Antibody variants against a bacterial HEPN domain protein

The target is a bacterial HEPN domain-containing protein. Its site is mostly helical, with one stretch offering hydrophobic side chains among polar and acidic ones, and another rich in glutamines and charged residues.

Target sequence: MNKNDLESLSAIRFNEAKCLLDNGFYHGAYYLCGYSVECALKACIAKTFQQHEFPNKKIVMDSYTHDLSQLLKIANLHQTLQNDLRSDSSLEINWTVVKDWSEQFRYENNISQAMAEQLRDAVGDQNSGVLKWVKAHW

The binder is an antibody Fv, starting from: VH: EVQLVQSGAEVKKPGSSVKVSCKASGGTFKNYMISWVRQAPGQGLEWMGAILMSSGAANYAQKFQGRVTITADESTSTAYMELSSLRSEDTAVYYCARTLLYLYYLDYWGQGTLVTVSS VL: NFMLTQPHSVSESPGKTVTISCTRSSGDIRSNTVQWYQQRPGSAPTTVIYENNKRPSGVPDRFSGSIDSSSNSASLTISGLKTEDEADYYCQSYQRGPYYLIFGGGTKLTVL

In silico complex, binder last:
Amino acid sequence: MNKNDLESLSAIRFNEAKCLLDNGFYHGAYYLCGYSVECALKACIAKTFQQHEFPNKKIVMDSYTHDLSQLLKIANLHQTLQNDLRSDSSLEINWTVVKDWSEQFRYENNISQAMAEQLRDAVGDQNSGVLKWVKAHW
Amino acid sequence: EVQLVQSGAEVKKPGSSVKVSCKASGGTFKNYMISWVRQAPGQGLEWMGAILMSSGAANYAQKFQGRVTITADESTSTAYMELSSLRSEDTAVYYCARTLLYLYYLDYWGQGTLVTVSS
Amino acid sequence: NFMLTQPHSVSESPGKTVTISCTRSSGDIRSNTVQWYQQRPGSAPTTVIYENNKRPSGVPDRFSGSIDSSSNSASLTISGLKTEDEADYYCQSYQRGPYYLIFGGGTKLTVL
């Protein structure tokens, strides 16, 4: 799956998450909403392959994680994010919500409406949303 | 059992500032916010801003931007609200209230702090 | 930003049912949950409805909340009205994006 595929999948997953949320499917909405950010971060990682002649096999294997903080590190975006968090308190609140997302929630049956809505807002905010931030680095 | 205990009532002159404290106890949840909500006599509830206790990140209502500063001391579980350039219309009861980061409602409220601004 | 509009006051007799409306000015009422608080004189508010229609422990089931997409509003319904229900009632929602709470103007309920 290339960078363009991952960018498209990120948008698809976010739109699907909003649809699920509107229809009361909170666990699915929560999972897909976080997965949209995962896809966007993987697109950032794929960008580094286009900038380098050969991807490091360790980088490729390490990018199979669902830990969003680890994906940021692999994409070389950790320090950039830390710098931007210092100047944008709304982004910092949103990232705190998003970084707690875990794939284990797709196996749990206790995601509330409020949890799904908060993640949708933290991911999708047009001014300080995490997805907007990640897209600025595709 | 979560409790929010606020500092006592204050009387202030116009043009001065006030700093109200809010100490949280009894909770074990790691990520929560403290909101500040005021209520002028005979008026409704007015959200002023909130702070994420773990990071000190604060958001403010537009009306109060530039006059309010919300801070936190995580080690004492205490939030502070400072309102500057006080006017008589700032006379109100100031509440702190808590929400867990994953919720959008205020589940515990402080007792309120009356701030009276008079010449 | 959106606003939440409530009637200034409502009144009803004991034993009857009252409904308090909360109309959202822009965006879909379904996009953000609505909470309801009761405030008796001299006291801090307490939650009577959260997440549109859920009751905290200790709140009687004669309190109910609902959402109406066609009028873009939320409602608090109190059946079997009692004199101790006389209070101010506030709806509350939040803005999309960063954490910001929005309160309705409040409704004074009189039980006569």
């Amino acid at each position: 799956m290339n960078k363009n595929d991952l960018e498209s999948l990120s948008a698809i997953r976010f739109n699907e998450a909003k649809c699920l949320l509107d229809n009361g499917f909170y666990h699915g909405a929560y999972y897909l909403c976080g997965y949209s950010v995962e896809c966007a971060l993987k697109a950032c990682i794929a960008k580094t392959f286009q900038q380098h002649e050969f991807p490091n096999k360790k980088i490729v294997m390490d990018s199979y994680t669902h830990d969003l903080s680890q994906l940021l590190k692999i994409a070389n975006l950790h320090q950039t994010l830390q710098n931007d968090l210092r100047s944008d308190s709304s982004l910092e609140i949103n990232w705190t919500v998003v970084k707690d997302w875990s794939e284990q929630f797709r196996y749990e049956n206790n995601i509330s409406q409020a949890m799904a809505e908060q993640l949708r807002d933290a991911v999708g905010d047009q001014n300080s949303g995490v997805l907007k931030w990640v897209k600025a680095h595709w | 059992e979560v409790q929010l205990v606020q500092s006592g009532a204050e009387v202030k002159k116009p043009g001065s500032s006030v700093k109200v404290s809010c100490k949280a106890s009894g909770g074990t949840f790691k990520n929560y916010m403290i909101s500040w909500v005021r209520q002028a006599p005979g008026q409704g509830l007015e959200w002023m801003g909130a702070i994420l206790m773990s990071s000190g990140a604060a958001n403010y209502a537009q009306k109060f931007q530039g006059r309010v500063t919300i801070t936190a001391d995580e080690s004492t579980s205490t939030a502070y609200m400072e309102l500057s350039s006080l006017r008589s219309e700032d006379t109100a009861v100031y509440y702190c209230a808590r929400t867990l980061l994953y919720l959008y409602y205020l589940d515990y409220w402080g007792q309120g702090t009356l701030v009276t601004v008079s010449s | 930003n959106f606003m939440l509009t409530q009637p200034h006051s409502v009144s009803e007799s004991p034993g009857k049912t009252v409904t308090i409306s909360c109309t959202r000015s822009s965006g879909d009422i379904r996009s953000n949950t609505v909470q309801w608080y009761q405030q008796r004189p001299g006291s801090a508010p307490t939650t009577v409805i959260y997440e549109n229609n859920k009751r905290p422990s200790g709140v009687p089931d004669r309190f109910s909340g609902s959402i109406d997409s066609s009028s873009n509003s939320a409602s608090l319904t109190i059946s079997g009205l009692k004199t101790e229900d006389e209070a101010d009632y506030y709806c509350q929602s939040y803005q999309r994006g960063p954490y910001y709470l929005i309160f309705g103007g409040g409704t004074k309920l009189t039980v006569l």

All structures and effects on binding come from computational prediction, not measurement. Binder residues are marked HC (heavy chain) or LC (light chain), and unmarked residues belong to the target. Numbering runs sequentially along each chain.

At the start, HC Leu52 and HC Ala57 rest against the helix carrying Ile93, CDR-H3 spans Thr96 to Asp121, and the light chain lies along Gln113 to Arg120. Each variant is made from, and compared with, the best design so far, called the working design.

Under HC Leu52→Val, in CDR-H2, the predicted interface becomes weaker. The leucine lies against Ile93 and Thr96, which a shorter valine may fail to reach. The variant cannot be placed reliably on the target, so that explanation is tentative. Leucine stays.

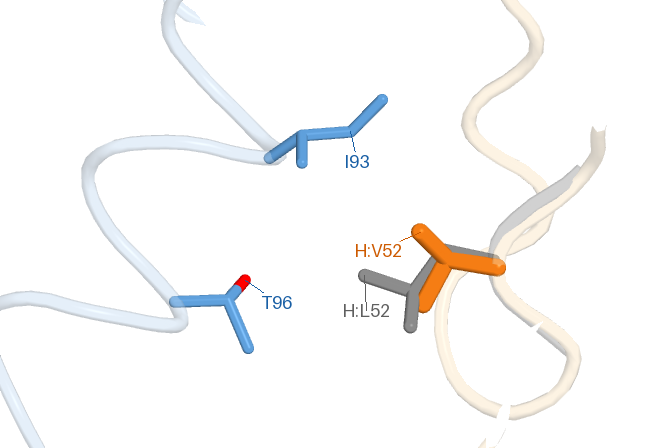
HC Leu52→Val beside Ile93 and Thr96, overlaid on the earlier pose, with the old side chain gray, the new one orange and target residues blue. Dashes in these pictures mark polar contacts in a single prediction; the text goes by what most predictions agree on, which may be fewer bonds.

Following LC Arg96→Ser, in CDR-L3, predicted affinity increases. The arginine sits near Arg120, another positive charge, whereas serine fits against Gln118 and Asp121 and hydrogen-bonds to the latter. Trading repulsion for a polar contact probably helps, although nearby hydrogen bonds also rearrange. The mutation is carried forward.

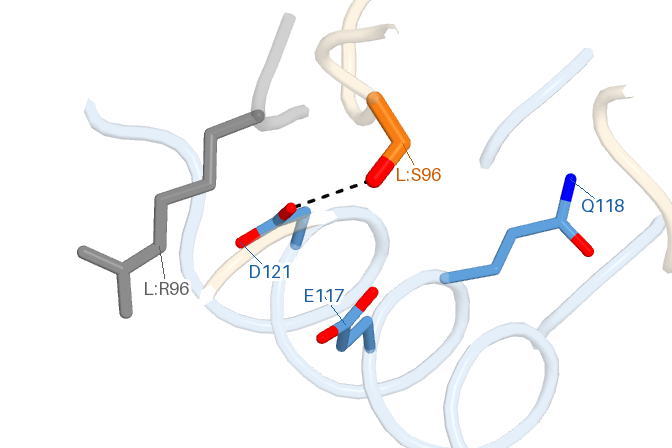
LC Arg96→Ser with Glu117, Gln118 and Asp121, the old binder overlaid on the new pose.

If we introduce LC Asn32→Lys, in CDR-L1, modelled binding holds about steady. The asparagine only grazes Gln113 and Glu117. Lysine forms a salt bridge with Asp121 but also approaches Arg120, so attraction and repulsion may cancel. The working design keeps asparagine.

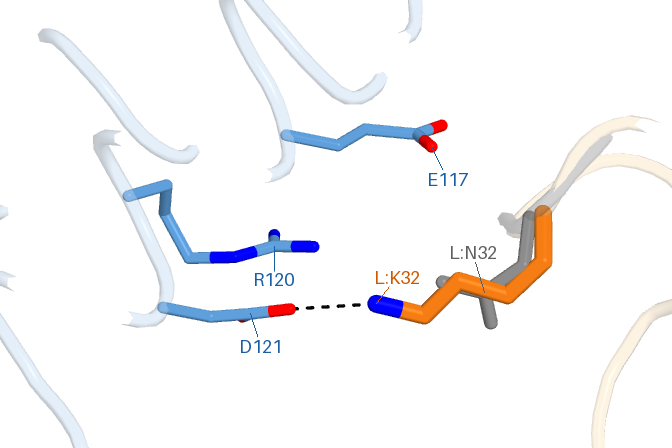
LC Asn32→Lys with Glu117, Arg120 and Asp121.

Once HC Asn31→Lys is made in CDR-H1, the binder is predicted to grip more tightly. In the working design, asparagine makes only glancing contact with Thr96 and Asp100. The longer lysine lies against Thr96 and forms a salt bridge with Asp100, suggesting that reach and positive charge both suit this spot. Lysine is adopted.

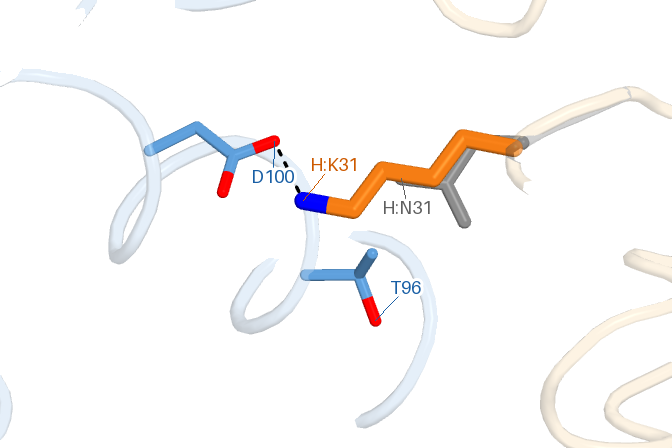
HC Asn31→Lys with Thr96 and Asp100.

The expected effect of HC Lys31→His is that binding gets much weaker. Histidine still meets Thr96, but the salt bridge to Asp100 disappears, and HC Tyr104 loses contact with Ala114. Being shorter and mostly uncharged at neutral pH, histidine is probably a poor substitute beside an aspartate. Lysine remains.

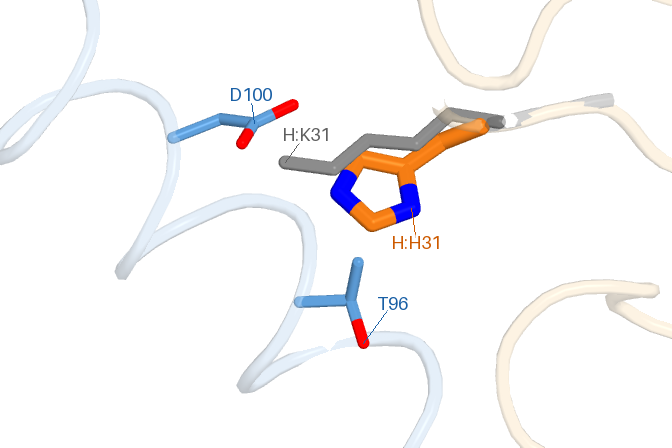
HC Lys31→His with Thr96 and Asp100.

The variant combining HC Tyr105→Glu in CDR-H3 with LC Leu101→Trp in CDR-L3 is modelled as a compromised binder. Neither position touches the target consistently, before or after. Contacts shift elsewhere: the hydrogen bond from LC Ser96 to Asp121 is among those lost, while LC Tyr94 gains one to that residue. The effect may be indirect and cannot be assigned to either mutation. Both are dropped.

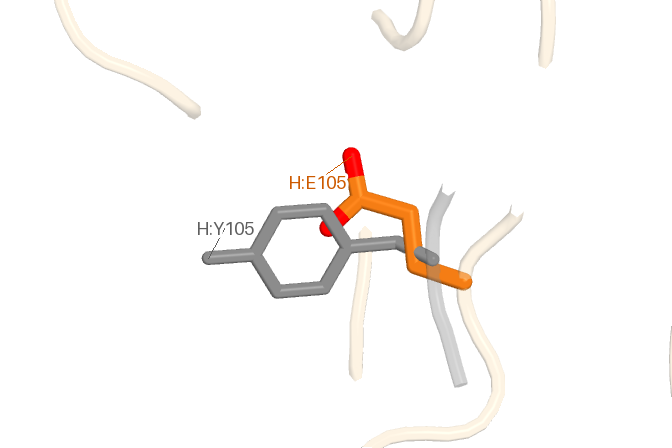
HC Tyr105→Glu, with no target residue close enough to draw.

Under HC Ala57→Leu, in CDR-H2, the computed interface becomes far weaker. Alanine's methyl group nestles among Ser89, Glu92 and Ile93. No dependable pose emerges with leucine, plausibly because there is too little room for it against the helix. Alanine stays.

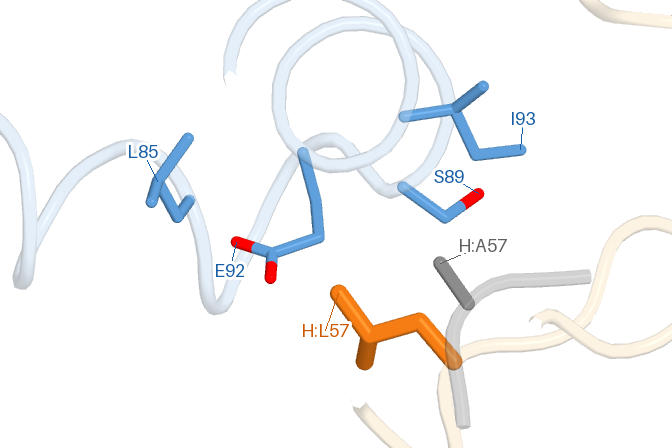
HC Ala57→Leu with Leu85, Ser89, Glu92 and Ile93.

Following HC Tyr102→Gly and HC Leu103→Ser together, in CDR-H3, predicted affinity increases. The tyrosine contacts Val97 and hydrogen-bonds to Asp100. Glycine gives these up and bonds to Gln118 through its backbone, while HC Leu101 loses its own such bond. Serine brushes Ala114 and Gln118, replacing a leucine with no consistent contact. Smaller residues may let the loop settle against the helix, but their separate contributions are unknown. Both are carried forward.

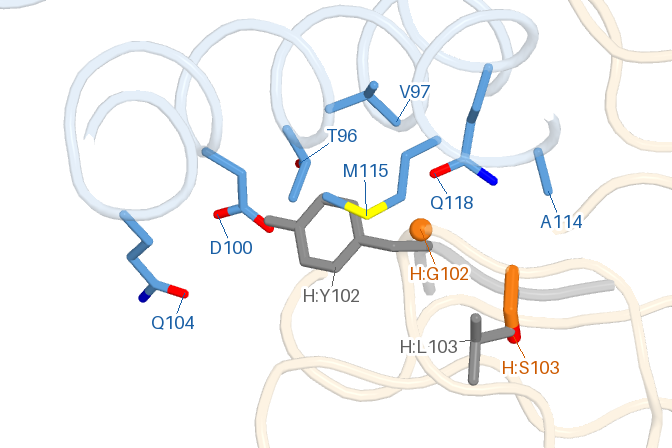
HC Tyr102→Gly and HC Leu103→Ser with target residues including Val97, Asp100, Ala114 and Gln118.

If we introduce HC Ala57→Thr, we see much looser binding in the prediction. Threonine touches Ser89, Glu92 and Ile93 just as alanine does, but hydrogen bonds from HC Asn59 to Ser90 and from LC Arg30 to Gln113 vanish. Together with the leucine result, this suggests that even modest extra bulk disturbs how the binder sits. Alanine is retained.

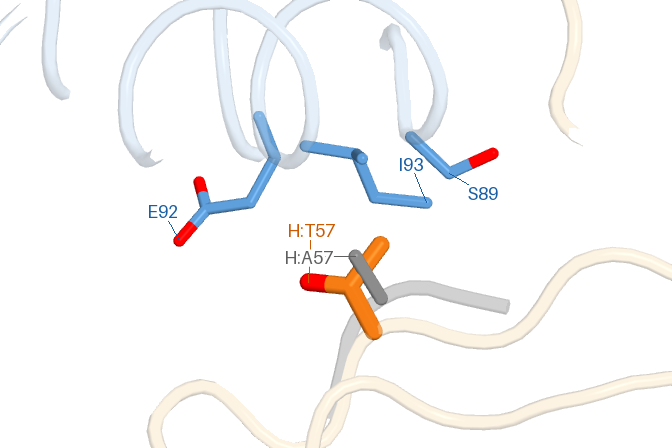
HC Ala57→Thr with Ser89, Glu92 and Ile93.

Once HC Gly102→Pro is made, the binder is expected to grip far more loosely. Proline presses against Ala114, Met115 and Gln118, but the backbone hydrogen bond to Gln118 goes, and HC Leu101 leaves Thr96 and Val97. Proline restricts the backbone and lacks an amide hydrogen, either of which could upset this loop. Glycine stays.

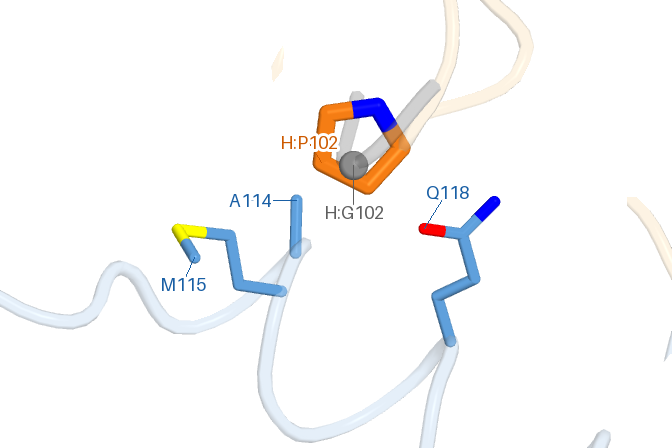
HC Gly102→Pro with Ala114, Met115 and Gln118.

The predicted effect of LC Ser96→Val is that binding gets weaker. Valine still touches Asp121 but has no hydroxyl to hydrogen-bond with it. A nonpolar group beside a carboxylate is probably the poorer match, and the working design keeps serine.

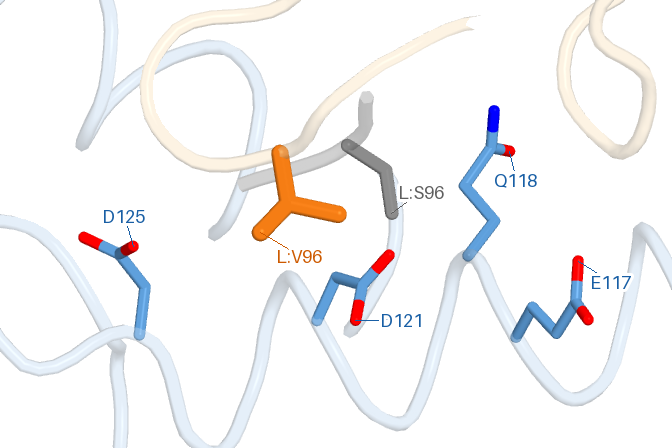
LC Ser96→Val with Glu117, Gln118, Asp121 and Asp125.

Variant HC Met33→Phe, in CDR-H1, is modelled as an improved binder. Methionine scarcely reaches Ile93, whereas the phenylalanine ring packs against it, and HC Leu101 gains contact with Asp100. Better hydrophobic packing seems to outweigh the losses, which include the salt bridge from HC Lys31 to Asp100. Phenylalanine joins the working design.

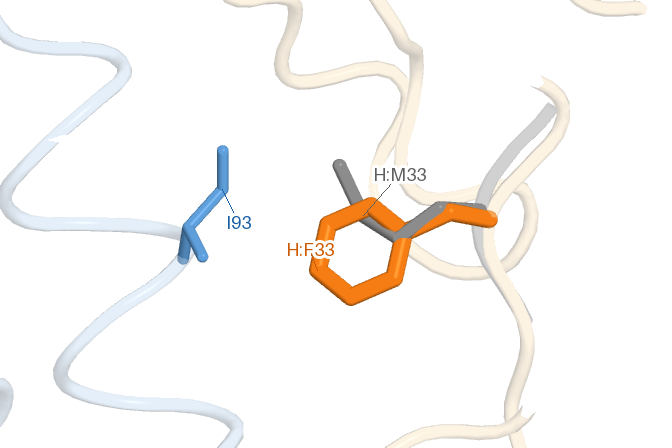
HC Met33→Phe with Ile93.

Under HC Leu101→Tyr, in CDR-H3, the predicted interface becomes much weaker. Leucine rests on Val97 and Asp100. Tyrosine keeps these contacts and adds hydrogen bonds to Asp100 and the backbone of Thr96 and Val97. However, HC Gly102 loses a backbone bond to Met115, HC Lys31 leaves Thr96 while regaining its salt bridge, and HC Ser55 leaves Glu92. The larger ring may gain its contacts by displacing other parts of the binder. Leucine stays.

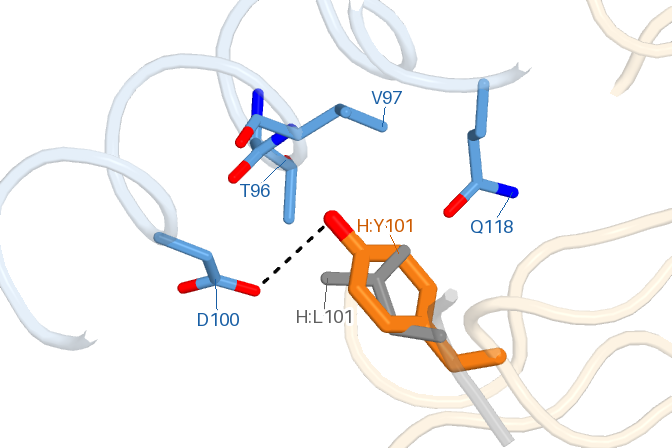
HC Leu101→Tyr with Thr96, Val97, Asp100 and Gln118.

Following HC Leu52→Trp with LC Asn32→Phe, computed affinity decreases sharply. Tryptophan keeps leucine's contact with Thr96 but loses Ile93, while phenylalanine skims Gln113 and Glu117 as asparagine does. HC Lys31 again trades Thr96 for Asp100. Crowding by tryptophan is plausible, but neither mutation is isolated here. Neither is kept.

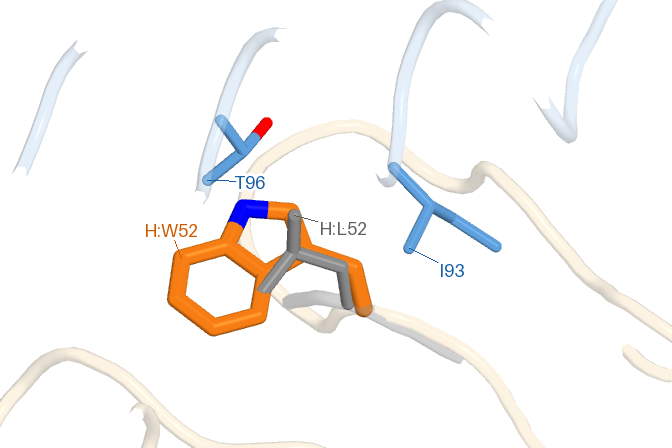
HC Leu52→Trp with Ile93 and Thr96.

If we introduce LC Arg30→Lys, in CDR-L1, we see tighter predicted binding. The arginine hydrogen-bonds to Gln113 through its backbone, while lysine keeps the charge and only brushes Gln113 and Glu117. These contacts do not explain the gain. Lysine is carried forward.

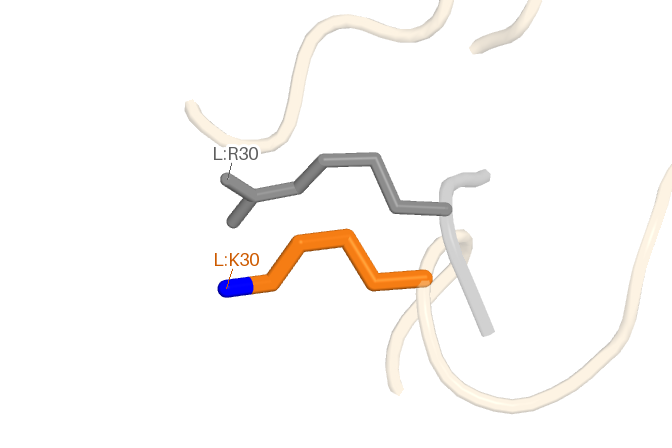
LC Arg30→Lys, with no target residue close enough to draw.

Once LC Pro98→Ser is made in CDR-L3, the binder is predicted to grip about as tightly as the working design. Proline lies against Ser90 and Ile93. Serine gives up Ile93 but hydrogen-bonds to Asn94 and the backbone of Ser90, and CDR-H2 gains contacts with Ser89 and Ile93. These gains may just offset the loss of proline's packing and rigidity. Proline stays.

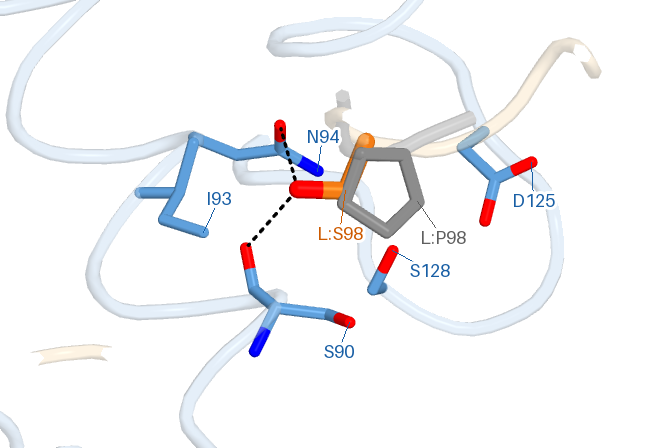
LC Pro98→Ser with target residues including Ser90, Ile93 and Asn94.

The expected effect of LC Gly97→Asn, also in CDR-L3, is that binding gets weaker. Glycine bonds to Asp121 through its own backbone. Asparagine bonds to Asp125 and the backbone of Asp121, but backbone hydrogen bonds are lost from HC Ser103 to Gln118, LC Ser31 to Arg120 and LC Thr33 to Glu117. Making room for a side chain may shift the neighbouring loops, despite some gains elsewhere. Glycine is retained.

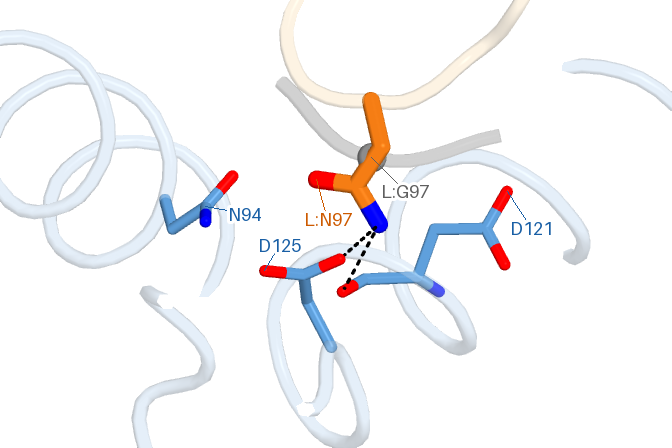
LC Gly97→Asn with Asn94, Asp121 and Asp125.

The best design overall carries HC Asn31→Lys, HC Met33→Phe, HC Tyr102→Gly, HC Leu103→Ser, LC Arg30→Lys and LC Arg96→Ser. It is predicted to bind far better than the start, with a confidently modelled interface.

Final sequence: VH: EVQLVQSGAEVKKPGSSVKVSCKASGGTFKKYFISWVRQAPGQGLEWMGAILMSSGAANYAQKFQGRVTITADESTSTAYMELSSLRSEDTAVYYCARTLLGSYYLDYWGQGTLVTVSS VL: NFMLTQPHSVSESPGKTVTISCTRSSGDIKSNTVQWYQQRPGSAPTTVIYENNKRPSGVPDRFSGSIDSSSNSASLTISGLKTEDEADYYCQSYQSGPYYLIFGGGTKLTVL

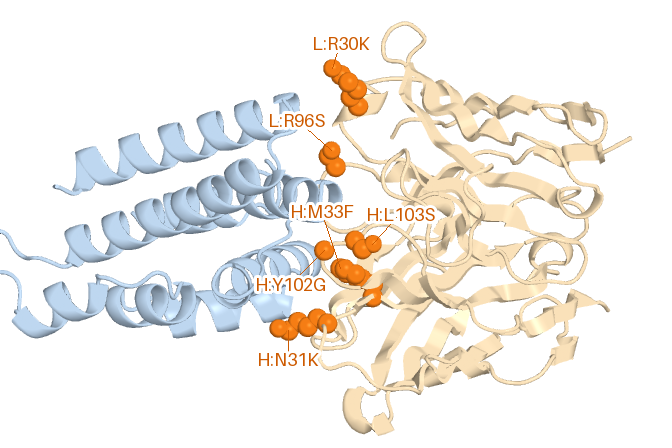
The whole final complex, with the target pale blue, the binder pale orange and side chains that differ from the start as orange spheres.

Along the helix from Ser89 to Asp100, the predictions favor hydrophobic side chains of the right size: phenylalanine at HC 33 against Ile93, leucines at HC 52 and HC 101, and a small alanine at HC 57. Beside Thr96 and Asp100, they prefer lysine at HC 31, although its salt bridge is absent from the final model.

From Gln113 to Asp121, they favor small residues that bond through the backbone, namely the pair HC Gly102 and HC Ser103, along with LC Gly97. Serine is preferred at LC 96 and, for unclear reasons, lysine at LC 30. HC Tyr104, LC Thr33, LC Glu51 and LC Tyr94 also support this side, though no variant tests them.

The predictions argue against positive charge near Arg120, extra bulk at HC 57 or HC 101, and proline at HC 102. Added hydrogen bonds alone do not ensure better predicted binding, so judge each new contact by what it displaces.